Researcher: How does an antibody grip a surface where lysines and arginines lie among hydrophobic side chains? The target is a DUF5655 domain-containing protein from Xanthomonadaceae.

Target sequence: MPPVWICPDCGRTFNRANVRHSCGTGDRAAMLANKPANLVALYEELERTAKAYGDIEIVAKDRYALFRTTRIFADVVFMKDVLRLALQLDRVVEHPLFFKTVQDPRGRVQQVAKLHDLAELRAIEPYLRQAHRYATT

Starting antibody Fv: VH: QVQLVQSGAEVKKPGASVKVSCKAFGYTFTDDDIHWVRQAPGQGLEWVGWIDPDDGETRYAQKFQGRVTMTRDTSISTAYMELSRLRSDDTAVYYCARSGDIWPDVIDSWGQGTMVTVSS VL: DIQMTQSPSSVSASVGDRVTIACQASQYIDDSLNWYQQRPGKAPQLLIYAASNLLSGVPSRFSGSGSGTDFTLTINSLQPEDFATYYCQQDSKSPQTFGGGTKLEIK

Structure prediction before any mutation:
Amino acid sequence: MPPVWICPDCGRTFNRANVRHSCGTGDRAAMLANKPANLVALYEELERTAKAYGDIEIVAKDRYALFRTTRIFADVVFMKDVLRLALQLDRVVEHPLFFKTVQDPRGRVQQVAKLHDLAELRAIEPYLRQAHRYATT
Amino acid sequence: QVQLVQSGAEVKKPGASVKVSCKAFGYTFTDDDIHWVRQAPGQGLEWVGWIDPDDGETRYAQKFQGRVTMTRDTSISTAYMELSRLRSDDTAVYYCARSGDIWPDVIDSWGQGTMVTVSS
Amino acid sequence: DIQMTQSPSSVSASVGDRVTIACQASQYIDDSLNWYQQRPGKAPQLLIYAASNLLSGVPSRFSGSGSGTDFTLTINSLQPEDFATYYCQQDSKSPQTFGGGTKLEIK
């Protein structure tokens, strides 16, 4: 019933026209500025992969991005030589790339990996999909 | 459980330098960033910068650029902040703090603080 | 730099009261806002991250709300141990900046 407005700059959808918001295109460009080209390329593939699962919102900060549906399901940090990817999951999963696990008492699990290249991204992609599925309501 | 233990209080004269240490316990020191935050007496909190203990990369607030140096010794799980050319308005409690268990820049654990007093 | 403005600078309230503390950012920070509690003589402690997410172990009487530039910390049914100073802090852009603090005094 409420009208749908799609921001012409960033493509996000809202109930009202011209809603003030974090327009991802501008913040995204600032986040990617002066980052190593190989990490930017890896991030862009990670971003493309996540967007293919469905409608997501990406919040860009100075050195990292938050991937969200109704909840944040991943964060991605530009480190010196790697992307650090943290996934929000409903259970602990075993994979050699996950070097850190954070469990909270409510049963949510954060699994953290450092990604150097596309092969590593492809190896953990099934868990990125699971994190997205878990965050979908 | 995460614990950050800082070196003791310091009294310095203007123009001197101070180096505060922060020893980490209860987690893998190189996994998470260490931030430094200061609080002048009766005042609010001011971010100084961070260090990535894994590779030593740093970022400083512009206000401190050129006067602050953050380092670490991974063999003893210890971070350091050195502030040079001290002025009386550098009098503050200096905290080290960890980020990374929640989201990258969310500070989730704090040291006990180190009082640095600069007086002539 | 992003300026963070807290109000009020202090508040007096009784045990059982509902208290609200406001924080305003000088530019849009989405939900990149954290709340800290600092008891006298102690280091700050994280209460709330990303505007509304309560840290595990923090009592449910604490809640956070807001996005964009305007944020609120609410304490329902104030308890004696809530006597402290509260700070908001943005982590959207470097340098990270804190609000001036709100001192909560128990009558």
């Amino acid at each position: 019933m409420p009208p749908v407005w799609i921001c012409p700059d960033c493509g996000r959808t809202f109930n009202r026209a011209n809603v003030r918001h974090s327009c991802g295109t501008g913040d995204r460009a600032a986040m990617l500025a002066n980052k190593p080209a190989n990490l930017v390329a890896l991030y862009e593939e990670l971003e493309r992969t996540a967007k293919a699962y469905g409608d997501i919102e990406i919040v860009a900060k100075d050195r990292y991005a938050l991937f969200r549906t109704t909840r944040i399901f991943a964060d991605v940090v530009f480190m010196k030589d790697v992307l650090r990817l943290a996934l929000q999951l409903d259970r602990v999963v075993e994979h050699p790339l996950f070097f850190k696990t954070v469990q909270d008492p409510r049963g949510r699990v954060q699994q953290v990996a450092k990604l150097h290249d596309l092969a590593e991204l492809r190896a953990i992609e099934p868990y990125l999909r699971q994190a997205h599925r878990y965050a979908t309501t | 459980q995460v614990q950050l233990v800082q070196s003791g209080a310091e009294v310095k004269k203007p123009g001197a330098s101070v180096k505060v240490s922060c020893k980490a316990f209860g987690y893998t020191f190189t996994d998470d960033d260490i931030h430094w935050v200061r609080q002048a007496p009766g005042q609010g909190l001011e971010w100084v910068g961070w260090i990535d203990p894994d590779d030593g990369e740093t970022r400083y607030a512009q206000k401190f650029q050129g006067r602050v140096t953050m380092t670490r010794d991974t063999s003893i799980s210890t971070a350091y902040m050195e502030l040079s050319r001290l002025r009386s308005d550098d009098t503050a409690v200096y905290y080290c703090a960890r980020s990374g268990d929640i989201w990258p820049d969310v500070i989730d654990s704090w040291g006990q603080g180190t009082m640095v007093t600069v007086s002539s | 730099d992003i300026q963070m403005t807290q109000s009020p600078s202090s508040v007096s309230a009784s045990v059982g009261d509902r208290v609200t503390i406001a924080c305003q950012a000088s530019q849009y920070i989405d939900d990149s806002l954290n709340w800290y509690q600092q008891r006298p003589g102690k280091a700050p402690q994280l209460l709330i991250y990303a505007a509304s997410n309560l840290l595990s172990g923090v009592p449910s009487r604490f809640s956070g709300s807001g996005s964009g530039t305007d944020f609120t910390l609410t304490i329902n049914s104030l308890q004696p141990e809530d006597f402290a100073t509260y700070y908001c802090q943005q982590d959207s852009k470097s340098p990270q900046t804190f609000g001036g603090g709100t001192k909560l005094e128990i009558k």

Modeller: It has to cover nonpolar surface while compensating any charges it takes out of water. Every structure and outcome here comes from a predictive model rather than from measurement. Numbering is sequential along each chain, not by an antibody scheme.

Researcher: What does heavy-chain E57P+D101S do?

Modeller: It is predicted to diminish binding. Originally, Glu57 in CDR-H2 grazes target Lys80, while Asp101 in CDR-H3 makes a salt bridge to target Lys100 and a backbone hydrogen bond to Gln110. The mutant cannot be placed reliably, and neither replacement can be blamed alone. The starting antibody remains the working design.

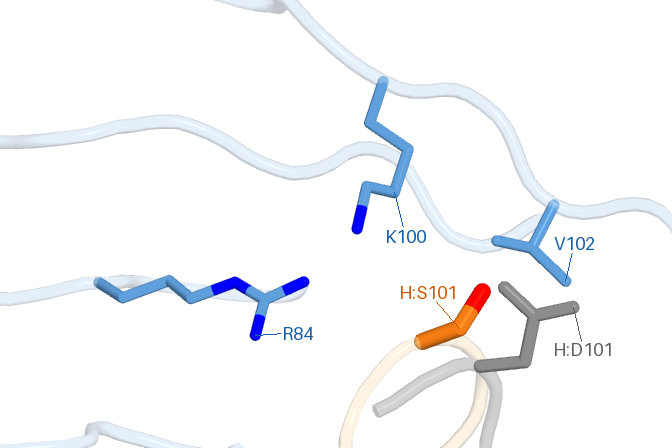
Heavy-chain D101S near target Arg84, Lys100 and Val102, with the old side chain gray, the new one orange and target residues blue. Throughout, dashed lines are the polar contacts of just the one model drawn; the text counts only contacts that most of the models share.

Researcher: And heavy-chain P104V?

Modeller: That is a predicted loss. Pro104 in CDR-H3 rests against target Tyr64, Asp75 and Val77, whereas the mutant has no dependable pose. Valine is also nonpolar, so proline's ring shape or backbone restraint may be what counts.

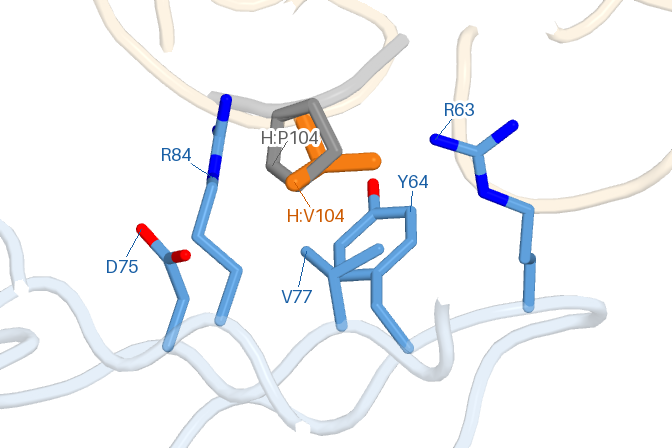
Heavy-chain P104V with target Arg63, Tyr64, Asp75, Val77 and Arg84.

Researcher: What about reversing a charge with heavy-chain E57K?

Modeller: It is expected to be a weaker binder, and its placement is uncertain. Glu57 only skims target Lys80, so direct contact explains little, though a positive charge may be unwelcome near that lysine.

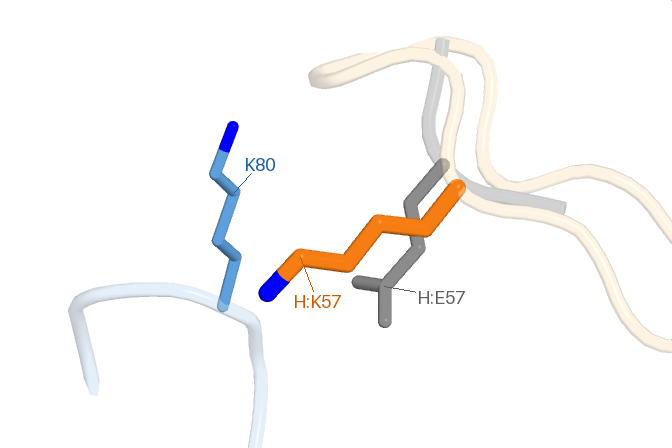
Heavy-chain E57K laid onto the earlier design's pose, beside target Lys80.

Researcher: How does light-chain Y28N fare?

Modeller: It is predicted to be tolerated, with essentially no change, and is not kept. Tyr28 in CDR-L1 lies against target Arg20 and His21, while asparagine merely brushes Cys23. That aromatic packing seems dispensable here.

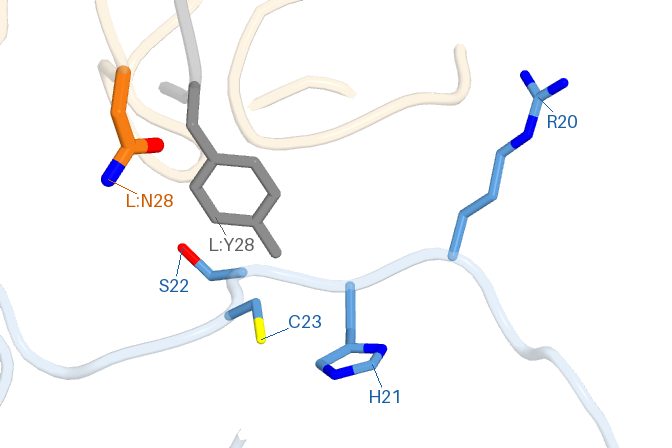
Light-chain Y28N with target Arg20, His21, Ser22 and Cys23.

Researcher: And light-chain S56F?

Modeller: It is predicted to boost binding and becomes the working design. Ser56 in CDR-L2 hardly reaches target Pro105, but phenylalanine settles against it, plausibly because aromatic and proline rings pair well. Light-chain Gln27 also gains contact with target Arg20, and light-chain Leu54 a backbone hydrogen bond to target Arg106.

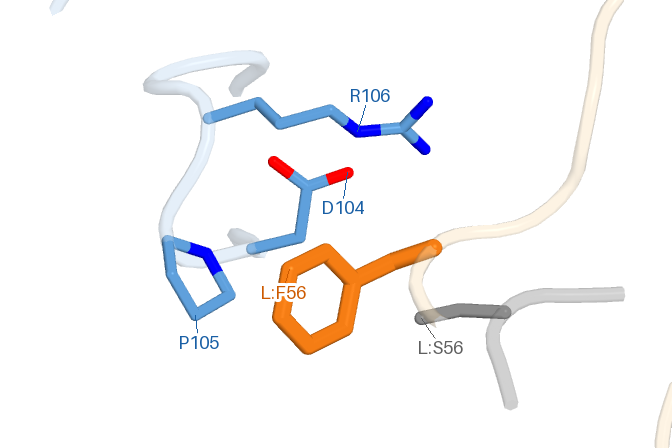
Light-chain S56F with target Asp104, Pro105 and Arg106.

Researcher: What happens with light-chain Y49T, in the framework?

Modeller: This is a poorer predicted binder. Neither residue touches the target consistently, yet the pose shifts. Heavy-chain Asp32 loses its salt bridge to target Lys100 and heavy-chain Trp50 leaves target Arg63, although new hydrogen bonds reach target Arg84. The tyrosine may act indirectly by supporting the binding loops.

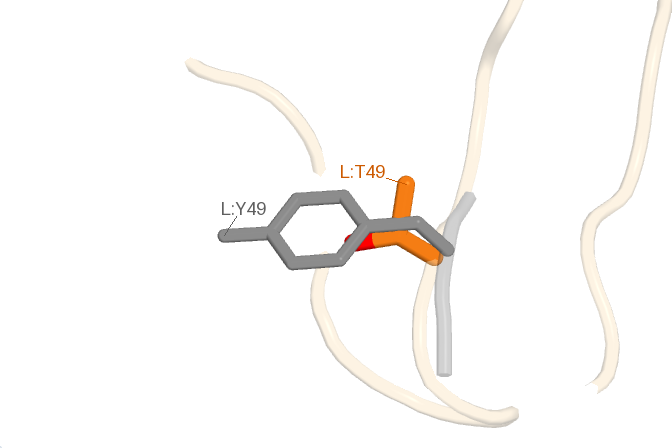
Light-chain Y49T, with the old binder laid onto the new pose and no target residue close enough to draw.

Researcher: What about heavy-chain D55W?

Modeller: It is predicted to be damaging. Asp55 in CDR-H2 contacts target Lys80; tryptophan keeps that, adds Met79 and hydrogen-bonds to the Phe78 backbone. However, heavy-chain Asp32 loses its bridge to target Lys100, and heavy-chain Asp101 its contacts with target Val102 and Gln110. The local gains apparently cost more elsewhere.

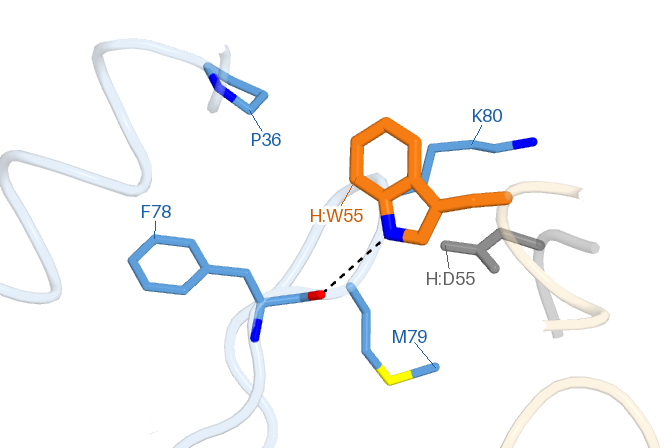
Heavy-chain D55W with target Pro36, Phe78, Met79 and Lys80.

Researcher: And heavy-chain D101I + light-chain F56K?

Modeller: A large predicted loss follows, with no trustworthy pose. The replacements remove both the carboxylate paired with target Lys100 and the ring against target Pro105. Either could matter, and their effects cannot be separated.

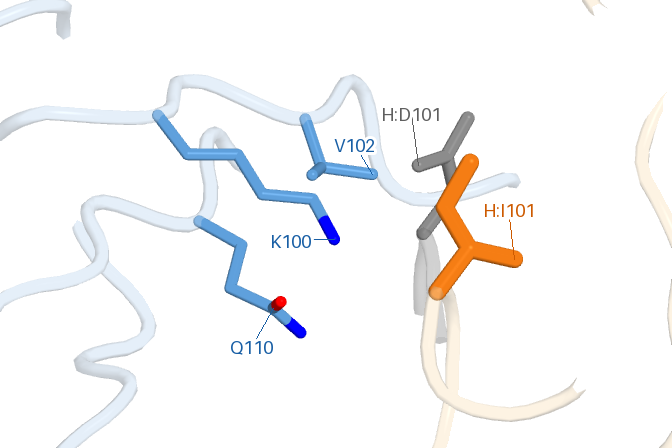
Heavy-chain D101I with target Lys100, Val102 and Gln110.

Researcher: What does heavy-chain I102W do?

Modeller: It is expected to be a stronger binder, and the replacement joins the working design. Ile102 in CDR-H3 offers a backbone hydrogen bond to target Gln110. Trp102 retains it, adds another to target Gln88, and spreads across target Val102, Gln103, Asp104, Arg108, Val109 and Gln110. The broad indole probably covers surface that isoleucine cannot, outweighing losses such as heavy-chain Asp101's backbone bond to target Gln110.

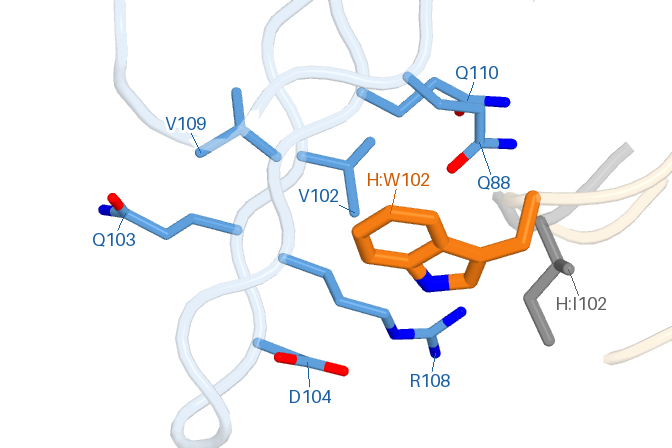
Heavy-chain I102W with target Gln88, Val102, Gln103, Asp104, Arg108, Val109 and Gln110.

Researcher: How about heavy-chain D101E next door?

Modeller: It is predicted to diminish binding sharply. Glutamate still touches target Val102 but loses the salt bridge to Lys100, and heavy-chain Trp102 loses its bond to target Gln88. Since the charge is unchanged, aspartate's shorter reach appears important.

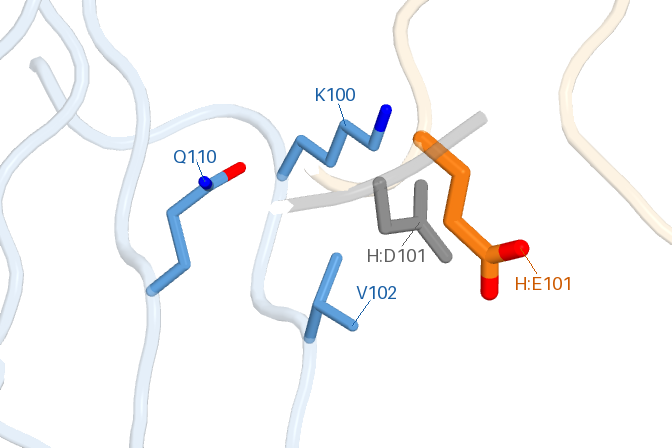
Heavy-chain D101E with target Lys100, Val102 and Gln110.

Researcher: And light-chain D30G?

Modeller: That is a far poorer predicted binder. Asp30 in CDR-L1 forms a salt bridge with target Arg68, whereas glycine only grazes Cys23. Heavy-chain contacts with target Met79 and Lys80 also disappear. The missing charge is a likely cause, and glycine may loosen the loop too.

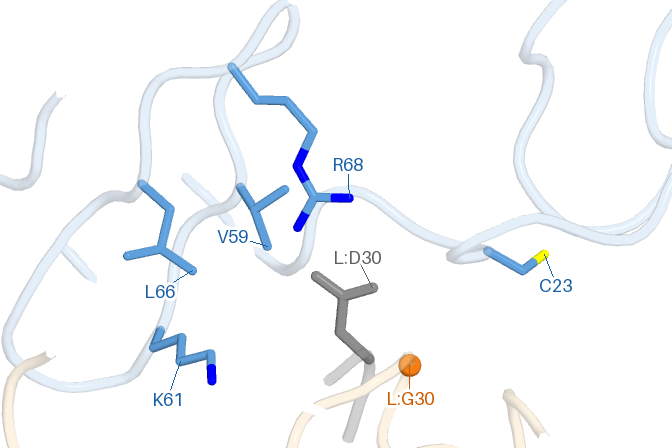
Light-chain D30G with target Cys23, Val59, Lys61, Leu66 and Arg68.

Researcher: What comes of heavy-chain P104W + light-chain S32I?

Modeller: The pair is predicted to be severely damaging. Heavy-chain Pro104 sits against target Tyr64, Leu66, Asp75 and Val77; tryptophan leaves Leu66 and extends to Arg63, Met79 and Arg84. In light-chain CDR-L1, isoleucine trades Ser32's hydrogen bonds to target Lys61 and Tyr64 for contact with Leu66. The pose shifts, and added bulk, lost polar bonds or both could be responsible.

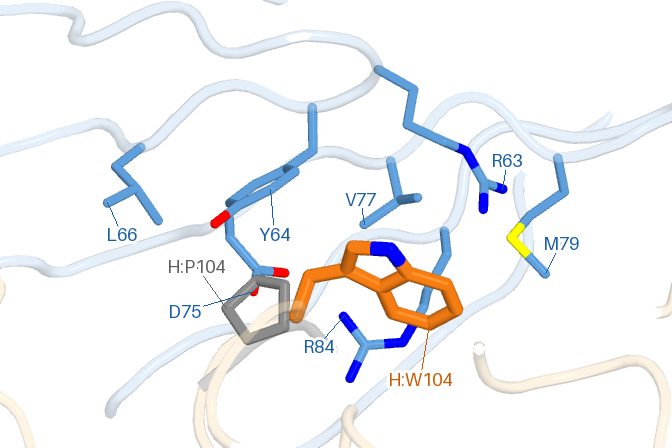
Heavy-chain P104W with target Arg63, Tyr64, Leu66, Asp75, Val77, Met79 and Arg84.

Researcher: And heavy-chain D101S + light-chain L54H?

Modeller: This mutant is expected to be a much weaker binder. Heavy-chain Ser101 keeps contact with target Val102 and recovers the backbone bond to Gln110, but cannot form the Lys100 salt bridge. Light-chain position 54 scarcely meets target Arg106 with either residue. The lost bridge is the likelier cause, consistent with D101E, though this pair does not isolate it.

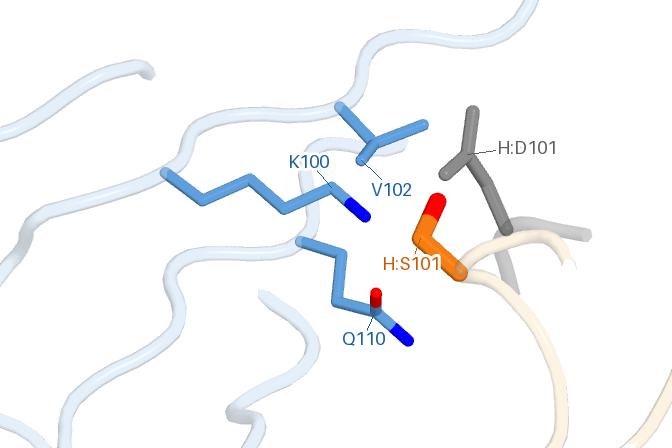
Heavy-chain D101S with target Lys100, Val102 and Gln110.

Researcher: What does heavy-chain P104V do in the current working design?

Modeller: Here the predicted loss is large. Proline's fit against target Tyr64, Leu66, Asp75 and Val77 gives way to an uncertain pose, again suggesting that its compact, rigid ring matters.

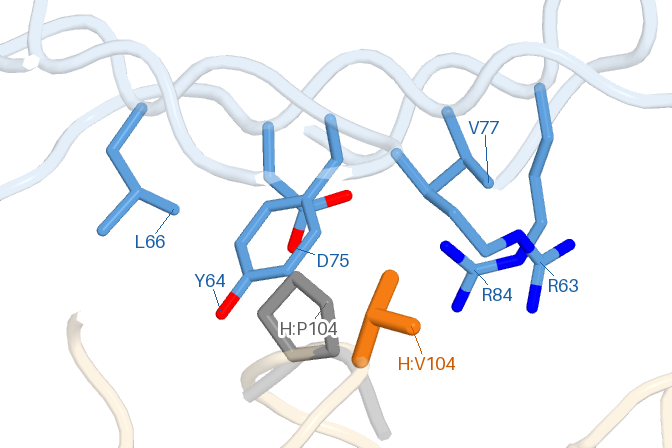
Heavy-chain P104V with target Arg63, Tyr64, Leu66, Asp75, Val77 and Arg84.

Researcher: How does light-chain S92D+S94Y fare?

Modeller: It brings a predicted gain, and both CDR-L3 replacements are kept. Ser92 only brushes target Lys61, Asp62 and Tyr64, while aspartate forms a salt bridge with Lys61 and a hydrogen bond with Ser22. Light-chain Tyr94 preserves serine's backbone bond to target Asp62 and adds packing against Asp62 and Arg63. Heavy-chain Asp105 loses its bridge to target Arg63, but the new contacts seem to compensate. Neither replacement can take sole credit.

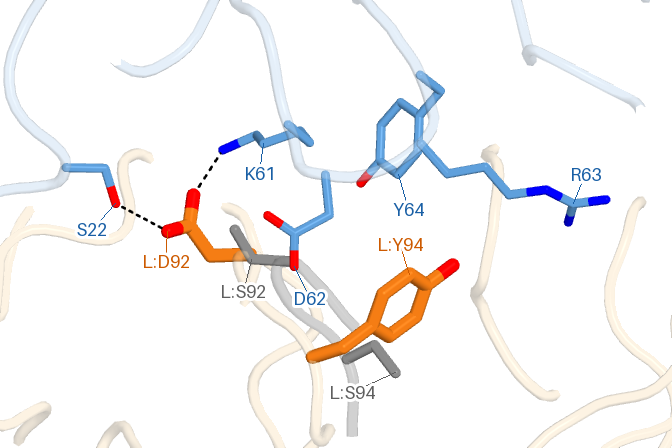
Light-chain S92D+S94Y with target Ser22, Lys61, Asp62, Arg63 and Tyr64.

Researcher: And heavy-chain D52N?

Modeller: It is predicted to diminish binding greatly. Asp52 in CDR-H2 forms a salt bridge with target Arg63, while asparagine just skims Met79. Heavy-chain Asp54 also loses its bridge to target Lys114. Asparagine is nearly the same size as aspartate, which points to charge as the requirement.

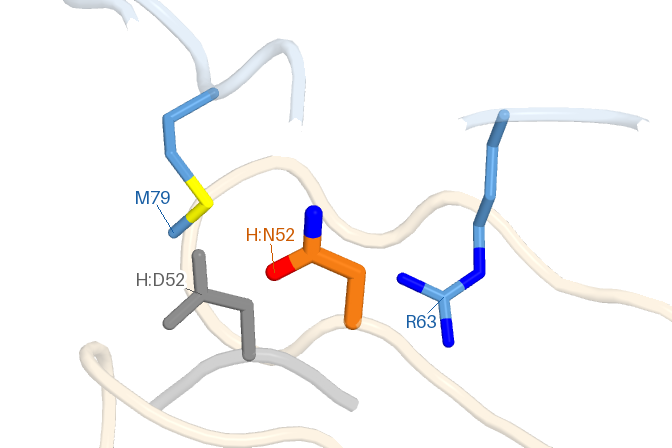
Heavy-chain D52N with target Arg63 and Met79.

Researcher: Which design is best overall?

Modeller: The one carrying heavy-chain I102W and light-chain S56F+S92D+S94Y. It is a far better predicted binder than the start, with a confidently modelled interface.

Final sequence: VH: QVQLVQSGAEVKKPGASVKVSCKAFGYTFTDDDIHWVRQAPGQGLEWVGWIDPDDGETRYAQKFQGRVTMTRDTSISTAYMELSRLRSDDTAVYYCARSGDWWPDVIDSWGQGTMVTVSS VL: DIQMTQSPSSVSASVGDRVTIACQASQYIDDSLNWYQQRPGKAPQLLIYAASNLLFGVPSRFSGSGSGTDFTLTINSLQPEDFATYYCQQDDKYPQTFGGGTKLEIK

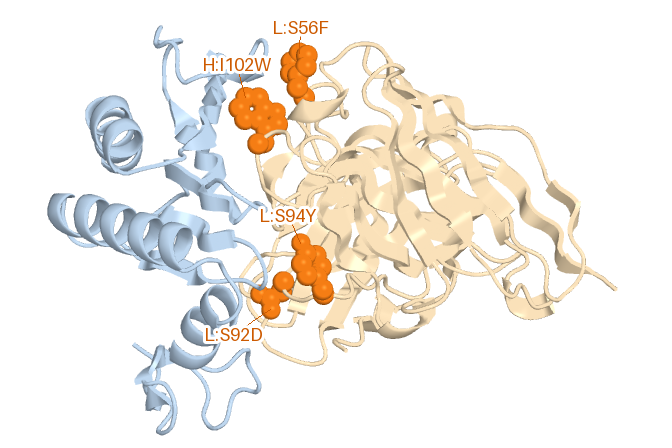
The whole final complex, with the target pale blue, the binder pale orange and side chains that differ from the start as orange spheres.

Researcher: So what does this target want from a binder?

Modeller: The predictions favor well-placed aspartates facing its basic residues: heavy-chain Asp101 at target Lys100, heavy-chain Asp52 at target Arg63, and light-chain Asp30, which pairs with target Arg68 earlier and with Arg12 and Lys61 in the final design. They also favor heavy-chain Pro104 against the patch around target Tyr64 and Val77.

Aromatic rings are favored where they extend contact: heavy-chain Trp102 between target Val102 and Gln110, and light-chain Phe56 on target Pro105. Light-chain Asp92 and Tyr94 are favored as a pair along target Lys61 to Arg63.

The predictions argue against removing those key acids, lengthening heavy-chain Asp101, replacing heavy-chain Pro104 or making heavy-chain position 57 positive. They also disfavor tryptophan at heavy-chain position 55 and threonine for light-chain Tyr49, both of which disturb salt bridges elsewhere in the modelled interface.